The target is a phage portal protein from Eubacteriales, possibly just one domain of it: MFEFDVSEIQLYLKLINKAAEGEFKKQIALWFEACGFEFLRIVQDEIISRKVVDTRLLLNSFEKGNQNNVWEVSDGGLTLEVGTNVEYAAYANDGHWTNTKGKTSRFVPGVWRGDTFQYVRGAKTGMVLRQRWVEGSHYWEAAIRIFERIFQKSVEKKMEEWRDTFFRKKGGG

The starting design is a 70-residue minibinder: NNSSGLVVPYYREKGGEMIFVLSMTADYKKALRMFIRITKMFIRQVEKTNPELAAELREALKKLEEELAK

Predicted structure:
Amino acid sequence: MFEFDVSEIQLYLKLINKAAEGEFKKQIALWFEACGFEFLRIVQDEIISRKVVDTRLLLNSFEKGNQNNVWEVSDGGLTLEVGTNVEYAAYANDGHWTNTKGKTSRFVPGVWRGDTFQYVRGAKTGMVLRQRWVEGSHYWEAAIRIFERIFQKSVEKKMEEWRDTFFRKKGGG
Amino acid sequence: NNSSGLVVPYYREKGGEMIFVLSMTADYKKALRMFIRITKMFIRQVEKTNPELAAELREALKKLEEELAK
Repeated sequence: MFEFDVSEIQLYLKLINKAAEGEFKKQIALWFEACGFEFLRIVQDEIISRKVVDTRLLLNSFEKGNQNNVWEVSDGGLTLEVGTNVEYAAYANDGHWTNTKGKTSRFVPGVWRGDTFQYVRGAKTGMVLRQRWVEGSHYWEAAIRIFERIFQKSVEKKMEEWRDTFFRKKGGG
Repeated sequence: NNSSGLVVPYYREKGGEMIFVLSMTADYKKALRMFIRITKMFIRQVEKTNPELAAELREALKKLEEELAK
């Protein structure tokens, strides 16, 4: 066990008195707010890097203030939930079937112009698309793994800053 | 440490819709217990040689214990 000098214990006492008066809760809440913004940015980056199709609504939903953004603070700022309520977020992440559940195929009306298919509403010709699984991008799990690494480093850095605040005057180790 | 568990519900049902959320929660009482333990250690270190500082530390300890009891 390390012994501390009086000046170090006095600095500790000042911080503890602030913590006992609720300052610690405030600092955690501010830190969580920053973490929430960082996580949302990471999710957007993963969606873009994985080239998820038709993503504008989904991307915008990972911005605080957007009508589809989930940003819920509770327990005086000691709990933060961040995310999205866009319905297809799960389909884009997990994968989906291309046709309605239970259908093995669907008709797409259109015409062929050489090797190129052109959709034509109401055409009596066209093609039949078979049921196919489209694998998800798994952007959510990837974003969480990246954030967990950053979060762990952020905790360690915050603990170092706190230690330096208490013990800065002893000269570093 | 004074950060608590990272709860990672990748999605859950709400009103018939799937939502994706990351939940972060601080274990405030665990942090308070850590501070109580450290404060008691400092009291034992200084109580014979610096009783005035020990009295200040005991006052802080009382505040921490009251906060934990909430």

The site has two parts. A binder strand pairs with the target's strand around Leu80 and Val82, next to a hydrophobic surface that includes Phe32, Phe39, Trp140 and Phe147. Two binder helices lie against the target helix bearing Ile9, Tyr12, Leu13 and Ile16. All structures and outcomes here are a model's predictions, plausible but untested. Each mutant edits the best binder so far, called the parent.

What does arginine in place of Lys63 do? The lysine, on the binder's second helix, grazes target Asn17, Ala20 and Glu21. Predicted binding is about the same. The arginine hydrogen-bonds to Asn17, but such a peripheral bond probably gains little over bonding to water.

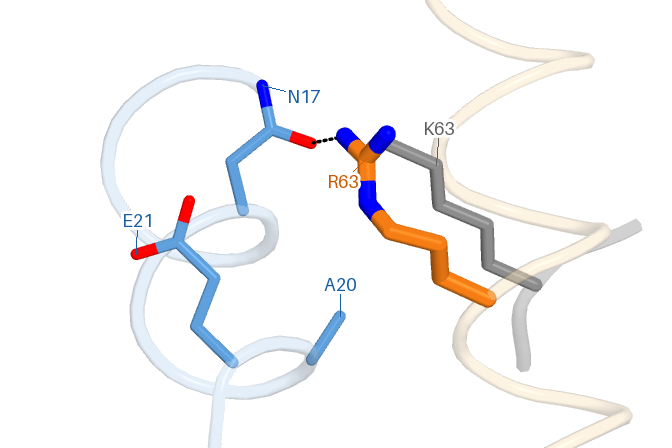
Arginine in place of Lys63 near target Asn17, Ala20 and Glu21, with the old side chain gray, the new one orange and target residues blue. These views use one predicted model apiece and draw its polar contacts as dashes; the discussion ignores those that don't recur across predictions.

How about methionine in place of Val8, a loop residue resting on target Ile144? The model finds this mutant about as likely to bind as the parent. Methionine makes no lasting target contact, so the valine's seems dispensable.

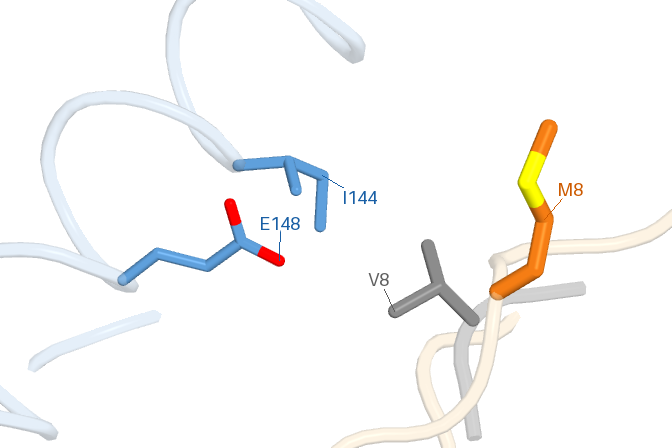
Methionine in place of Val8, with target Ile144 and Glu148.

What happens with isoleucine in place of Tyr10 and leucine in place of Phe20? Tyr10, on the first strand, brushes target Trp140. Phe20, on the second, shares a backbone hydrogen bond with target Thr84 and nestles against Ala89, Ala90, Asn93, Tyr139 and Trp140. The pair is predicted to weaken binding. Ile10 has no stable contact, while Leu20 keeps the backbone bond but otherwise reaches only Ala89 and Trp140. Leucine may underfill this pocket, though either edit could be responsible.

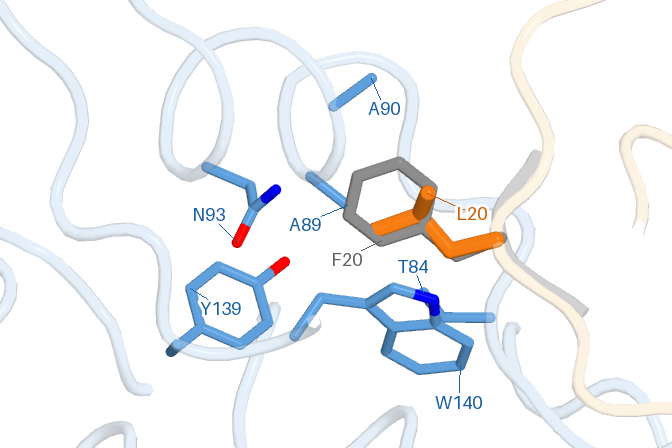
Leucine in place of Phe20, with target Thr84, Ala89, Ala90, Asn93, Tyr139 and Trp140.

And histidine in place of Glu17, with asparagine in place of Tyr28? The loop glutamate skims target Asn85, and the tyrosine, on the first helix, lies against target Phe24, Lys25 and Leu78. By the model, this mutant is less likely to bind. His17 rests on Asn85, Asn28 loses the tyrosine's contacts, and the binder shifts so that its Met18 takes over the bond to target Thr84. Trading a large ring for a small polar group is a plausible cause, but the edits cannot be separated.

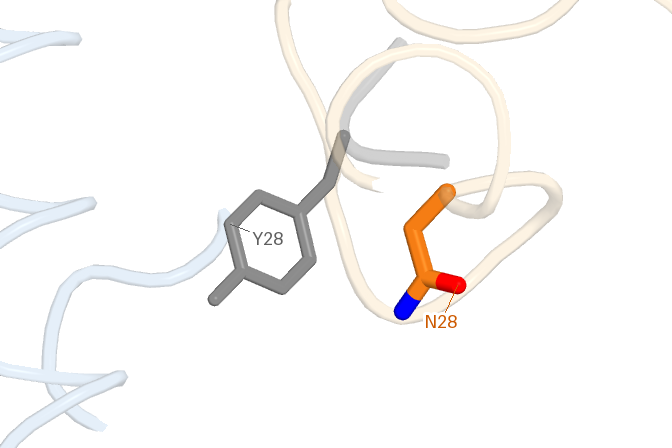
Asparagine in place of Tyr28, with the old binder laid onto the new pose and no target residue near enough to draw.

Does glutamine in place of Glu56 matter? This second-helix residue leans on target Leu13. Binding is predicted to hold steady. Glutamine makes the same contact, which presumably depends on the side chain's shape more than its charge.

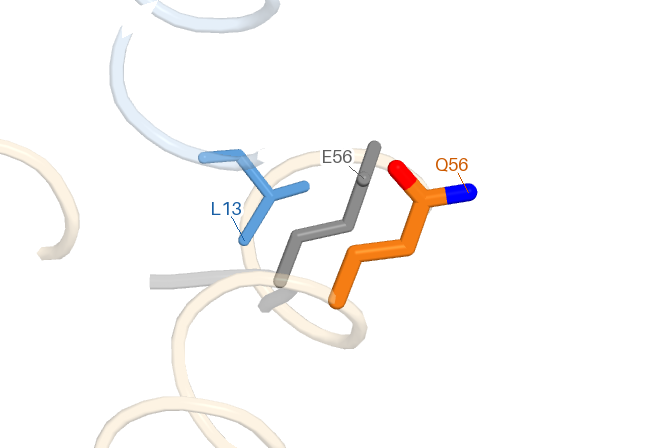
Glutamine in place of Glu56, beside target Leu13.

What of leucine in place of Tyr10, together with arginine in place of Lys63? Both old residues sit at the margins, by target Trp140 and Asn17 respectively. The predicted odds of binding hardly move. Leu10 still brushes Trp140, and Arg63 again bonds to Asn17. Position 10 apparently needs no ring, which casts suspicion on the earlier Phe20 edit, although isoleucine and leucine need not behave alike.

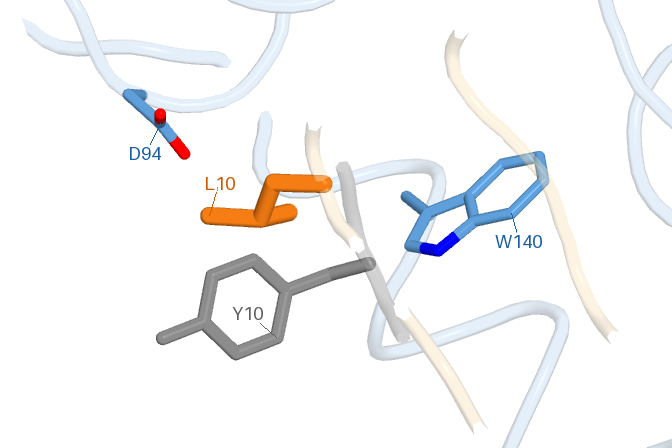
Leucine in place of Tyr10, with target Asp94 and Trp140.

How does the binder take methionine in place of Val21 and leucine in place of Tyr28? The strand valine touches target Val70 and Val82, and the tyrosine meets Phe24, Lys25 and Leu78. Weaker binding is predicted. The pose moves, bringing Met21 to target Thr79 and Glu81 and Leu28 to Trp162. Both mutants lacking Tyr28 fare worse, hinting that its ring helps seat the helix, but each carries another edit.

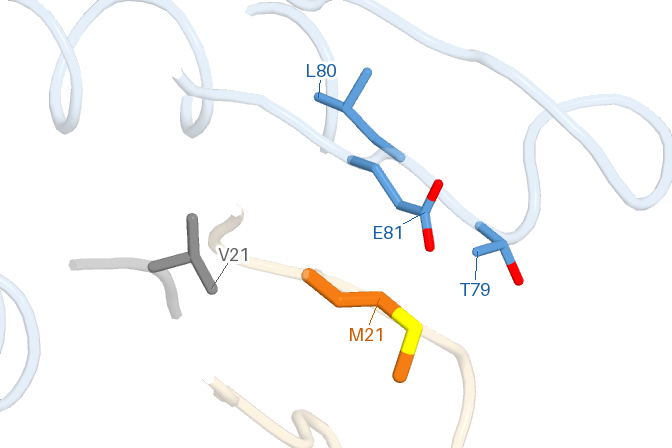
Methionine in place of Val21 near target Thr79, Leu80 and Glu81, with the old binder laid onto the new pose.

What comes of histidine in place of Leu6, which lies in the opening loop against target Phe147 and Glu148? The model sees no real difference in binding. Histidine gives up those contacts and only skims target Phe151, suggesting that this leucine contributes little.

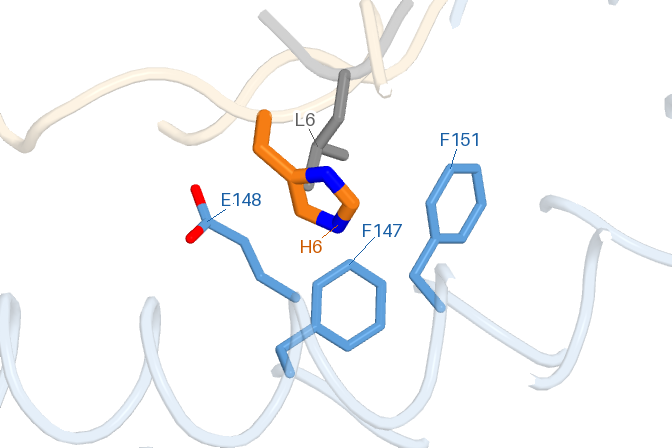
Histidine in place of Leu6, with target Phe147, Glu148 and Phe151.

What about methionine in place of Leu22 and isoleucine in place of Met24? Leu22, on the second strand, touches target Phe39 and Phe147, while Met24 just beyond it meets Phe32, Cys35, Leu80 and Phe147. The mutant is about as likely to bind, by the model. Met22 adds target Trp140, and Ile24 trades Cys35 and Phe147 for Phe151. Their backbone bonds to target Val82 and Leu80 survive, and this greasy surface seems to accept several hydrophobic shapes.

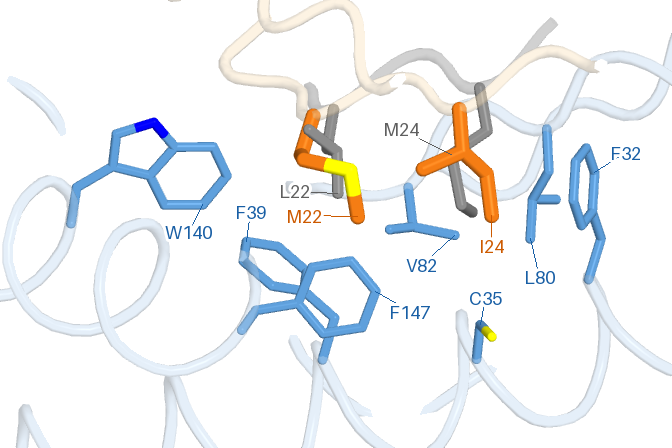
Methionine in place of Leu22 and isoleucine in place of Met24, with target Phe32, Cys35, Phe39, Leu80, Val82, Trp140 and Phe147.

What follows from valine in place of Leu22 and isoleucine in place of Phe42? The leucine sits against target Phe39 and Phe147, and Phe42, on the first helix, against Phe4, Ile9 and Tyr12. Predicted binding stays level. Val22 keeps Phe39 and exchanges Phe147 for Trp140 and Ile144, while Ile42 retains the ring's partners. Staying hydrophobic may matter more here than size.

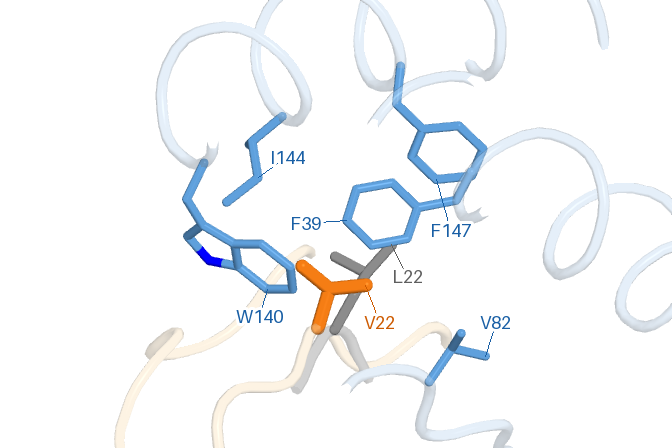
Valine in place of Leu22, with target Phe39, Val82, Trp140, Ile144 and Phe147.

How do methionine in place of Gln45 and tyrosine in place of Lys63 fare? Gln45, on the first helix, touches target Glu3 and hydrogen-bonds to the backbone of Phe4, while Lys63 grazes the area around Asn17. The model rates this mutant less likely to bind and cannot place it reliably. Methionine cannot supply glutamine's hydrogen bond, but without a trustworthy structure the cause remains open.

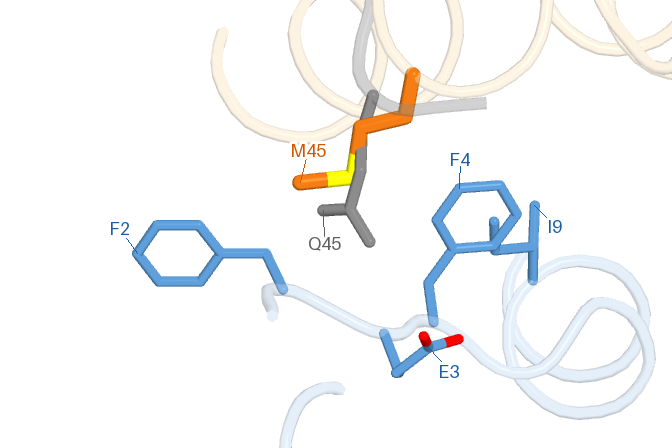
Methionine in place of Gln45, with target Phe2, Glu3, Phe4 and Ile9.

What does proline in place of Asp27 bring? The aspartate sits near the start of the first helix, with no lasting target contact. This edit is predicted to strengthen binding greatly, and the mutant becomes the parent. Proline makes no lasting contact either, yet the binder's strand slides along by two residues. Met18 takes over the backbone bond to target Thr84, and Phe20 moves to pair with Val82, facing Phe39 and Phe147. Proline often suits a helix's first turn and may stiffen this junction in a favorable shape. That is only an inference, since a similar shift accompanied the weaker prediction for the mutant with His17 and Asn28.

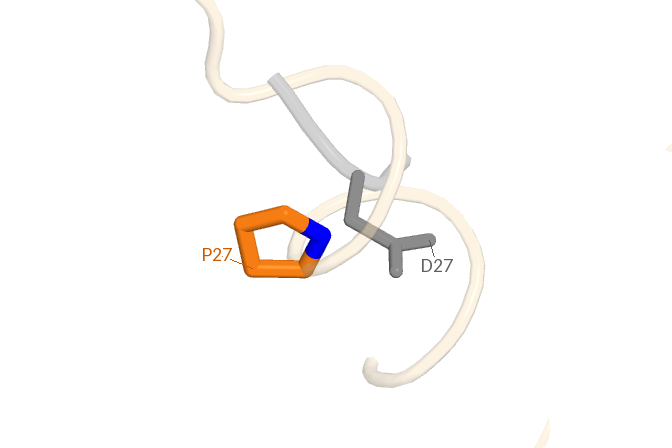
Proline in place of Asp27, with no target residue near enough to draw.

In this new parent, what does arginine in place of Lys63 do? The lysine still only grazes target Asn17, Ala20 and Glu21. Predicted binding is essentially unchanged. Arginine sits just as loosely, this time without the hydrogen bond, as befits a position at the rim.

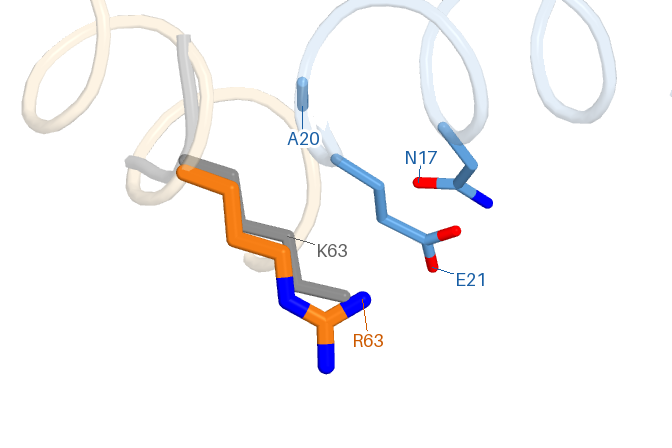
Arginine in place of Lys63, with target Asn17, Ala20 and Glu21.

What about leucine in place of Phe20 now, along with asparagine in place of Gln45? Phe20 contacts target Phe39, Val82, Trp140, Ile144 and Phe147, while Gln45 merely skims Phe2 and Phe4. The mutant is more likely to bind, by the model, and both edits pass into the parent. Leu20 keeps Phe39, Phe147 and Val82, backbone bond included, and Asn45 just brushes Phe4. Binder Val7 gains target Trp31 and Phe32, and Pro9 gains Phe151. Unlike in the earlier Leu20 mutant, position 20 now fills the pocket that Leu22 originally held. Leucine may suit that spot and let the loop settle, though neither edit can be credited alone.

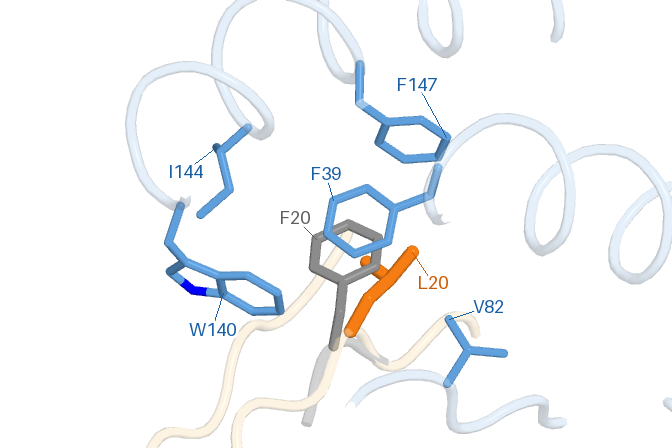
Leucine in place of Phe20, with target Phe39, Val82, Trp140, Ile144 and Phe147.

And tyrosine in place of Val21, which now rests on target Glu81? The edit is predicted to weaken binding. Tyrosine also touches Glu81, but binder Val7 and Pro9 lose their new contacts. Methionine here was also part of a mutant that fared worse, so a compact side chain may fit best, though the local contacts do not show why.

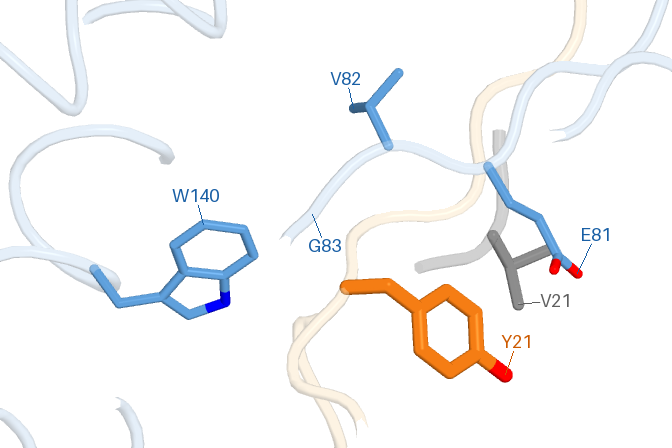
Tyrosine in place of Val21 near target Glu81, Val82, Gly83 and Trp140, with the old binder laid onto the new pose.

The best design overall carries Pro27, Leu20 and Asn45. By the model it is far more likely to bind than the start, and its interface is confidently predicted: NNSSGLVVPYYREKGGEMILVLSMTAPYKKALRMFIRITKMFIRNVEKTNPELAAELREALKKLEEELAK

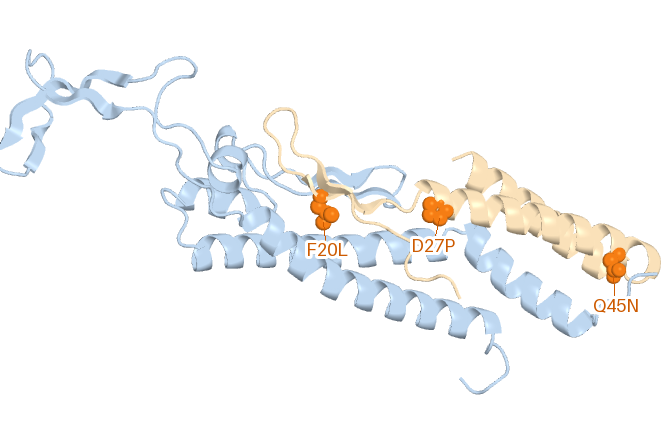
The final complex, with the target pale blue, the binder pale orange and side chains that differ from the start as orange spheres.

The predictions favor a binder that pairs its backbone with target Thr84, Val82, Leu80 and Leu78, here through Met18, Leu20, Leu22 and Met24. These positions call for hydrophobic side chains, with Met18 by target Ala89 and Trp140, Leu20 against Phe39 and Phe147, and Leu22 and Met24 around Phe32. On the binder's helices, nonpolar Phe35, Ile38, Phe42, Leu53, Leu57 and Leu64 cover the target's Ile9, Tyr12 and Ile16, while Thr39 hydrogen-bonds to Tyr12. Binder Arg12 and Glu67 add salt bridges to target Glu81 and Lys25.

Above all, the model favors proline at binder position 27, even without a direct contact. It disfavors tyrosine at 21 and, on the weaker evidence of paired edits, losing Tyr28, shrinking the residue that faces target Ala89 and Trp140, or combining methionine at 45 with tyrosine at 63. Conservative swaps at the rim offer little predicted gain.